# Substitutions in a minibinder against a DUF5659 domain

The site on this DUF5659 domain-containing protein from Candidatus Uhrbacteria posed a problem of mixed chemistry. Along one helix, small nonpolar patches lie among charged side chains and a histidine, so a binder must cover the patches while accommodating their polar neighbors.

Target sequence: MKNEIVKNSDLGVSACWLAKGGILERLEPIDHRRVAFVFQLEDWMKADEQRFWNDTLLINAKAYFSAIKELKLRLHASSGTTL

Starting 94-residue minibinder: SASSFAELQRARRRWSRRFRGVRRRLRAASSARERRRIARDAVERTLTDEERAILVSFLRENGNPGAGDPEAQAKIFFYLILEDSDDYDLFEAD

Folding the sequences together gives this model.
Amino acid sequence: MKNEIVKNSDLGVSACWLAKGGILERLEPIDHRRVAFVFQLEDWMKADEQRFWNDTLLINAKAYFSAIKELKLRLHASSGTTL
Amino acid sequence: SASSFAELQRARRRWSRRFRGVRRRLRAASSARERRRIARDAVERTLTDEERAILVSFLRENGNPGAGDPEAQAKIFFYLILEDSDDYDLFEAD
């Protein structure tokens, strides 16, 4: 379980995972425009992803807001290539 | 990994009064070039070495090979200080 990862490029789903205590390992480029958020895999993550898209996920509002801000700042931090 | 974002947020809270004028100038600026200049001046002239190291650590944690570059530091400073900006192109667009 701790050796397995899960990736998602969607900011909303990734922020939900982060807000609920998911461990973000890194941001990984997919191509020239997209980044994947790489988490340690937890059993609840796939189910919560489904709940997110089905509009049934409940989450602490302040935790979600803070997670969104963190991920956006990390995106800005990862996007400045010096090449 | 621990709290580099939390450390940035603590730094931002300590900076809020010092940089109120900078934030106002960033909101009023008409171009990305001007926003970059304002943010870079703040990073280079006003932050202490310890405070700048917080920006560098965050950039390194997120895999940025230019973490020592003042431009990269200014970008993070910009988005940290102008925290309600969701337009990430405002800093880079010209």

All structures and outcomes here were predicted by computation, and none was measured.

At the start, binder Phe5, Phe58, Leu59 and Ile76 covered the stretch around target Leu73 and Ala77. Binder Glu61 and Asn62 engaged target Arg74, while binder Lys75 and Tyr79 lay against target His76. Each trial altered the binder and was compared with the parent sequence, the best design up to that point.

## Ile76Met + Tyr79Thr

Ile76Met + Tyr79Thr came out far behind in the prediction. In the parent's fifth helix, Ile76 had covered target Leu73, His76 and Ala77, with Tyr79 also against His76. The variant could not be placed reliably. A more flexible chain and a lost ring may both have loosened the fit.

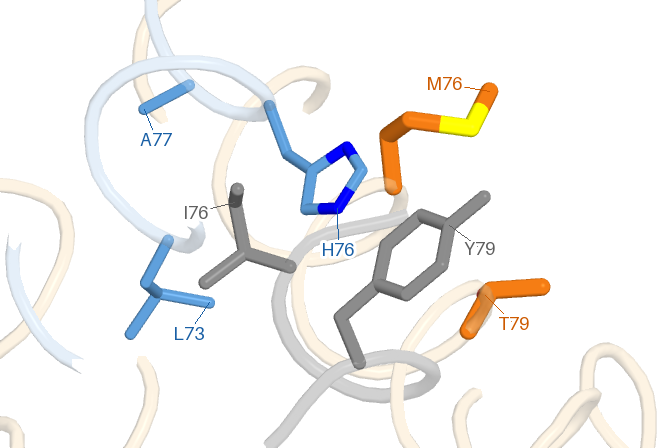
Ile76Met + Tyr79Thr overlaid on the parent's pose near target Leu73, His76 and Ala77, with old side chains gray, new ones orange and target residues blue. Only one of the repeated predictions is pictured each time, with dashes for its possible hydrogen bonds; the text counts only contacts that most of the models share.

## Asn64His + Tyr88Phe + Glu92Lys

The predicted effect of Asn64His + Tyr88Phe + Glu92Lys, all in loops, was negative. Asn64 had hydrogen-bonded to the backbone of target Ala77, whereas histidine bonded to that of Gly80. Positions 88 and 92 had no lasting target contact before or after, making the moved bond a plausible but unproven cause.

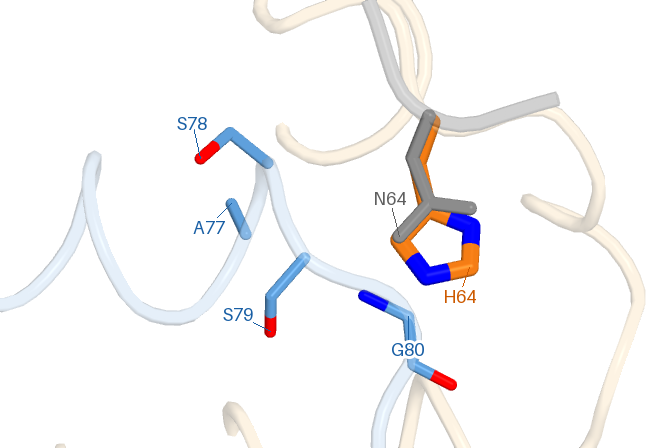
Asn64His beside target Ala77, Ser78, Ser79 and Gly80.

## Asn62Trp

Asn62Trp was predicted to be severely damaging. From the fourth helix, the asparagine had hydrogen-bonded to target Arg74 and nestled against Ala77. With tryptophan, no dependable binding arrangement emerged. The bulky indole probably could neither fit there nor replace the amide's bond.

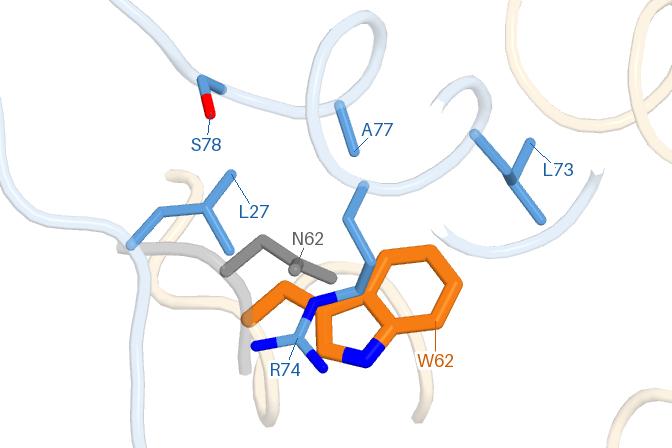
Asn62Trp among target Leu27, Leu73, Arg74, Ala77 and Ser78.

## Ser4Pro + Phe5Tyr + Lys75Arg

Predicted affinity was higher with Ser4Pro + Phe5Tyr + Lys75Arg, which became the parent sequence. In the first helix, proline gave up serine's faint contact with target Arg74, and tyrosine kept the ring against Glu70 and Leu73 but left Lys69. Arg75 traded lysine's hydrogen bond to target Ser79 for bonds to the side chain and backbone of His76. The gain could not be assigned to one substitution.

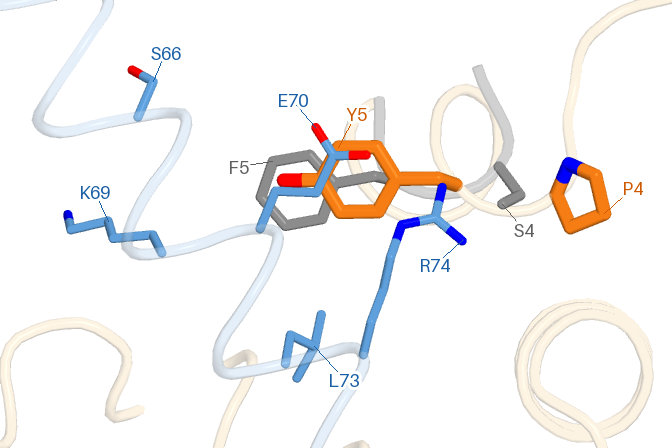
Phe5Tyr and Ser4Pro near target Ser66, Lys69, Glu70, Leu73 and Arg74.

## Tyr79His

Tyr79His was predicted to be tolerated, with no clear gain, and was not kept. Histidine still lay against target His76 and added a hydrogen bond to it. A smaller polar ring could apparently stand in for tyrosine.

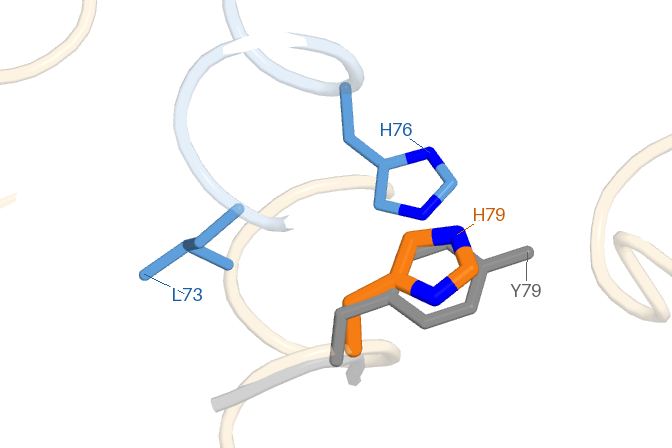
Tyr79His beside target Leu73 and His76.

## Leu80Val + Tyr88Asp

Leu80Val + Tyr88Asp was computed to be favorable, and both were carried forward. In the fifth helix, valine settled against target Leu73, which leucine had only grazed. Loop residue Asp88 likewise met target His76 more fully than tyrosine had, although binder Glu83 lost contact with target Lys69. Either smaller side chain may have allowed a closer fit.

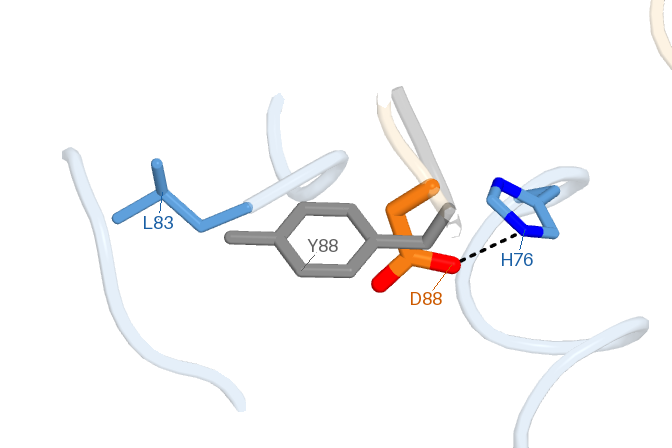
Tyr88Asp near target His76 and Leu83.

## Leu8Arg + Asn64Ser + Tyr79Phe

With Leu8Arg + Asn64Ser + Tyr79Phe, predicted affinity was much lower. Leu8 had brushed target Leu73; arginine formed a salt bridge with Glu70 but brought positive charge close to Arg74. Ser64 lost the backbone bond to target Ala77, while Phe79 stayed against His76. The binder shifted, and its Asp88 left target His76. Repulsion and the missing bond were both plausible causes.

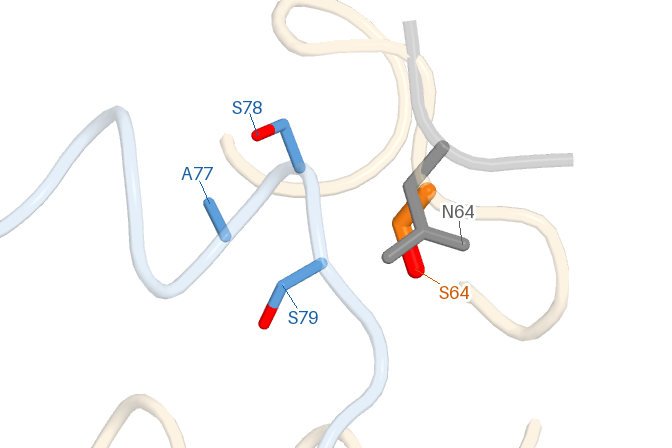
Asn64Ser beside target Ala77, Ser78 and Ser79.

## Leu59Ala

Leu59Ala came out ahead in the prediction and joined the parent sequence. The leucine, in the fourth helix, had pressed against target Ala77, which alanine scarcely reached. Binder Asn62 gained contact with target Ser78, while binder Ile76 lost contact with target His76. Removing bulk may have let the neighboring asparagine seat better.

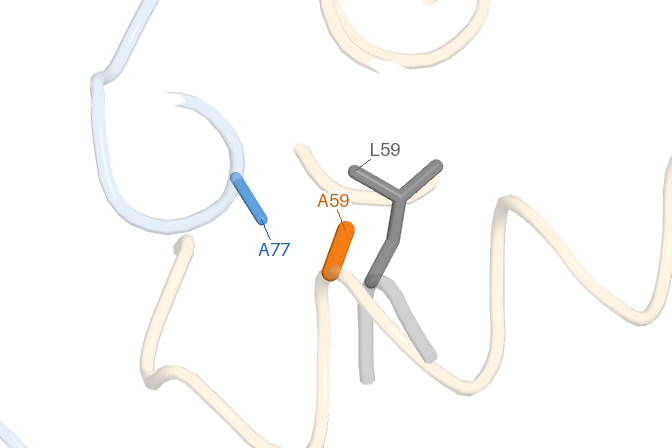
Leu59Ala beside target Ala77.

## Glu71Ser

The predicted effect of Glu71Ser was neutral, so the parent stood. This fifth-helix glutamate had no persistent partner, and serine only skimmed target Thr81. Binder Tyr5 and Asp88 lost contact with target Arg74 and His76, respectively, at no evident cost.

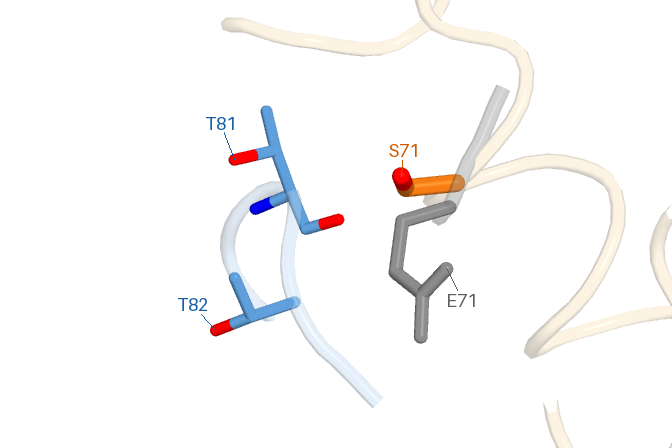
Glu71Ser near target Thr81 and Thr82.

## Arg75Leu + Tyr79Leu

Arg75Leu + Tyr79Leu was computed to be strongly unfavorable. Both original side chains had rested against target His76, and the variant's position on the target became uncertain. Two purely nonpolar replacements may have suited the histidine's surroundings poorly.

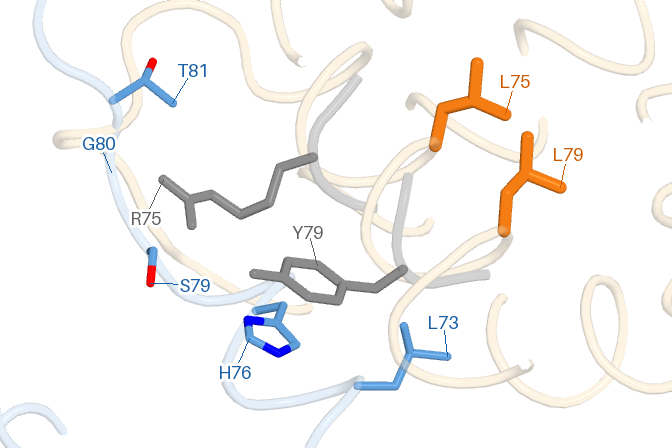
Arg75Leu + Tyr79Leu overlaid on the parent's pose near target Leu73, His76, Ser79, Gly80 and Thr81.

## Tyr5Phe + Arg75Lys + Tyr79Ala

Tyr5Phe + Arg75Lys + Tyr79Ala came out behind in the prediction. Tyr5 had by now been lying against target Glu70 and Arg74, whereas phenylalanine met Glu70 and Leu73. Lys75 and Ala79 still touched target His76, and the lysine also reached target Leu83. The binder moved, drawing its Asp88 off target His76 and its Arg12 near the like-charged target Lys69. Losing the ring at 79 may have contributed.

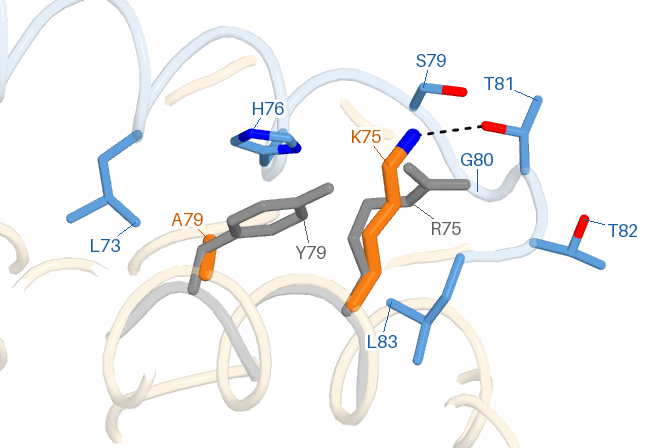
Arg75Lys + Tyr79Ala near target Leu73, His76 and Ser79 through Leu83.

## Arg75Lys

Alone, Arg75Lys left predicted affinity about the same, and arginine was retained. Lysine, also long and positive, kept the contact with target His76. This suggested that the preceding loss involved the substitutions at 5 or 79.

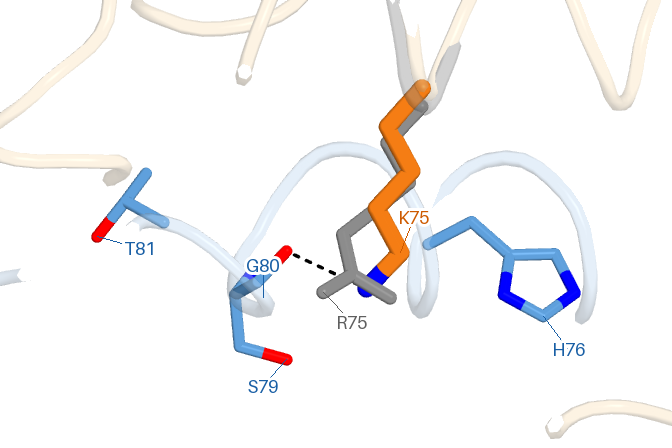
Arg75Lys beside target His76, Ser79, Gly80 and Thr81.

## Tyr5Phe + Tyr79Leu

For Tyr5Phe + Tyr79Leu, the predicted effect was negative. Phe5 preserved the contacts with target Glu70 and Arg74, and Leu79 touched Leu73 as well as His76. The contacts did not explain the decline, though both substitutions removed a hydroxyl and one removed a ring.

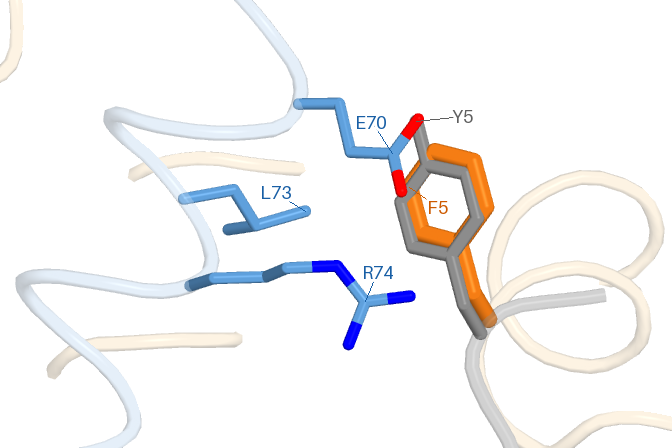
Tyr5Phe beside target Glu70, Leu73 and Arg74.

## Asn62Ser

Predicted affinity was far lower with Asn62Ser. Serine still touched target Arg74, Ala77 and Ser78, but the hydrogen bond to Arg74 disappeared, as did binder Tyr5's contact with that arginine. With both a smaller and a larger replacement faring badly, asparagine's reach and amide oxygen appeared important.

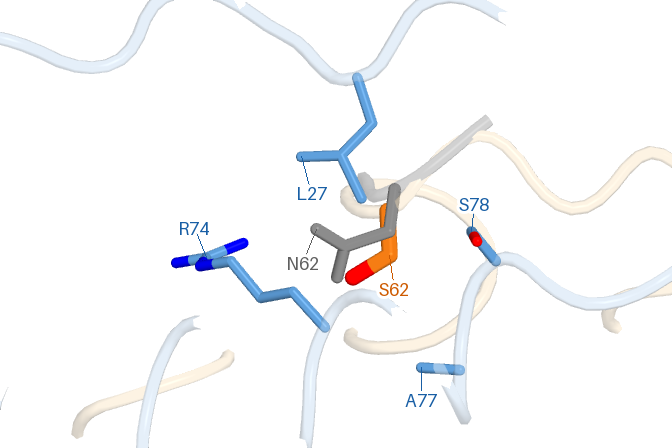
Asn62Ser among target Leu27, Arg74, Ala77 and Ser78.

## Glu71Arg

Glu71Arg was computed to make little difference and was not adopted. Where glutamate had no regular contact, arginine just brushed target Thr81. Tolerance of both serine and a charge reversal suggested a peripheral position.

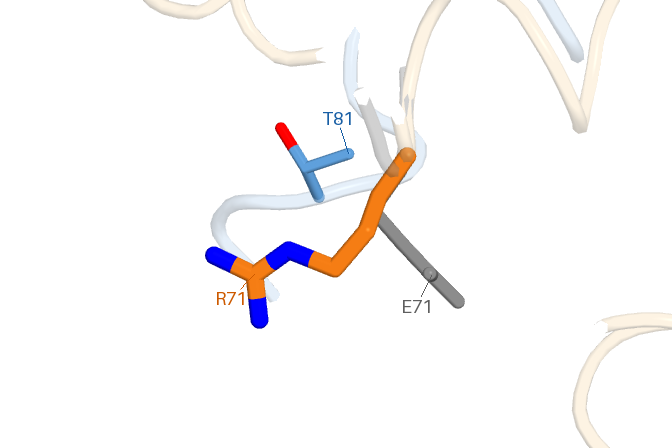
Glu71Arg near target Thr81.

## Tyr5Arg

Tyr5Arg was predicted to be highly damaging. Tyrosine had lain against target Glu70 and Arg74. Arginine gained a salt bridge to Glu70 but put its charge near Arg74, as it had at binder position 8. Repulsion and the loss of the ring probably outweighed the new ion pair.

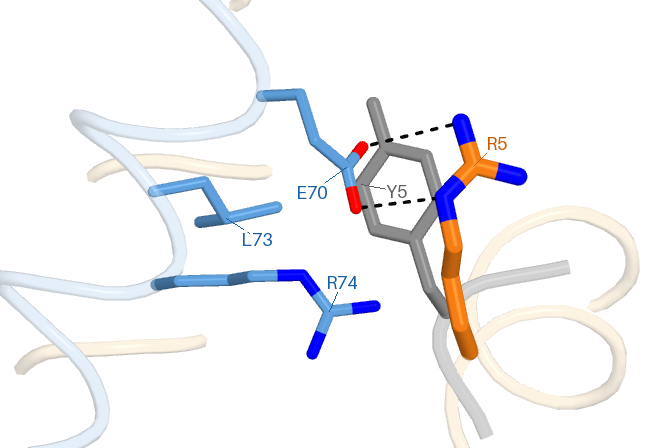
Tyr5Arg beside target Glu70, Leu73 and Arg74.

## Leu8Ile + Glu61Met + Arg75Lys

Leu8Ile + Glu61Met + Arg75Lys was computed to be unfavorable. Ile8 grazed target Leu73 as leucine had, and Lys75 stayed against His76 while bonding to the Ser79 backbone. Met61, in the fourth helix, touched target Arg74 but could not form glutamate's salt bridge, and binder Tyr5 also left that arginine. Since Arg75Lys alone was neutral, the lost bridge was the likeliest cause.

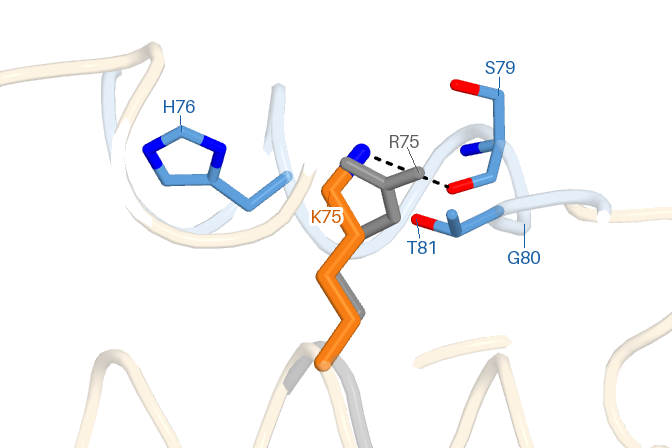
Arg75Lys near target His76, Ser79, Gly80 and Thr81.

## Phe58Tyr + Arg75Thr

In the prediction, Phe58Tyr + Arg75Thr came out far behind. Phe58, in the fourth helix, had spanned target Leu73, Arg74 and Ala77; tyrosine no longer met Arg74. Thr75 kept contact with target His76 and bonded to the Gly80 backbone. The binder shifted, losing the Glu61 salt bridge and the contacts of Tyr5 with target Glu70 and Asp88 with target His76. Either the added hydroxyl or the shortened side chain could have displaced it.

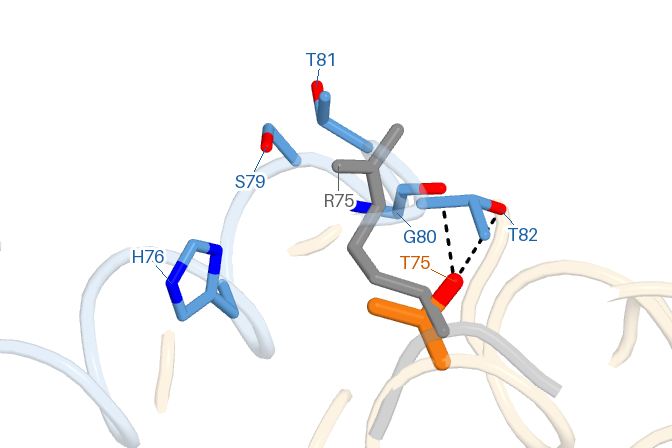
Arg75Thr near target His76, Ser79, Gly80, Thr81 and Thr82.

## Arg75Met

Arg75Met lowered predicted affinity. Methionine lay against target His76 just as arginine had, so the contacts offered no explanation. Because lysine was tolerated, a charged, hydrogen-bonding tip seemed to matter beyond length alone.

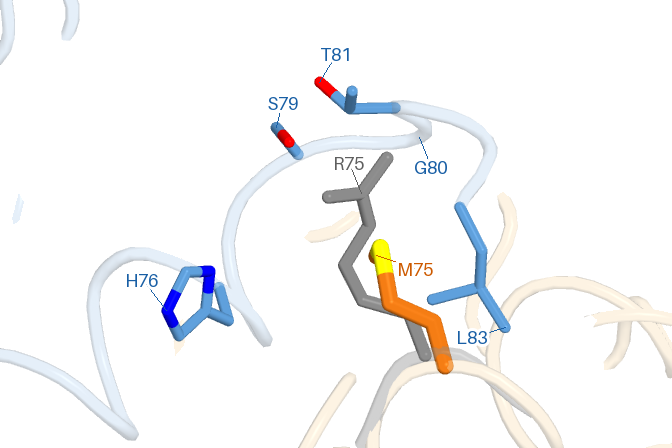
Arg75Met near target His76, Ser79, Gly80, Thr81 and Leu83.

## The best design

The best design carried Ser4Pro + Phe5Tyr + Leu59Ala + Lys75Arg + Leu80Val + Tyr88Asp. It came out far ahead of the start in the prediction, with a confidently modelled interface.

Final sequence: SASPYAELQRARRRWSRRFRGVRRRLRAASSARERRRIARDAVERTLTDEERAILVSFARENGNPGAGDPEAQARIFFYVILEDSDDDDLFEAD

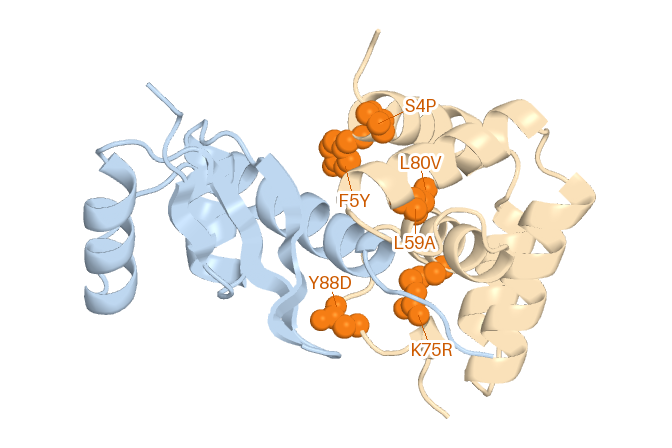
The final complex, with the target pale blue, the binder pale orange and side chains that differ from the start as orange spheres.

## What this target wants from a binder

The predictions favored polar partners for target Arg74, most clearly asparagine at binder position 62 and probably glutamate at 61. Beside target Glu70 and Arg74, they favored tyrosine at 5 over arginine. Around target His76, they favored arginine or lysine at 75 and tyrosine or histidine at 79.

Target Leu73 and Ala77 were covered by binder Phe58, Ile76 and Val80, and the models preferred alanine to leucine at nearby position 59. Binder Asn64 bonded to the target Ala77 backbone, Asp84 paired with target Lys69, and Asp88 met target His76. Of these, only position 59 was tested alone. Position 71 accepted varied chemistry.

The predictions argued against placing positive charge near target Arg74, even for a salt bridge to Glu70, against a larger or smaller residue at binder position 62, and against a nonpolar side chain at 75.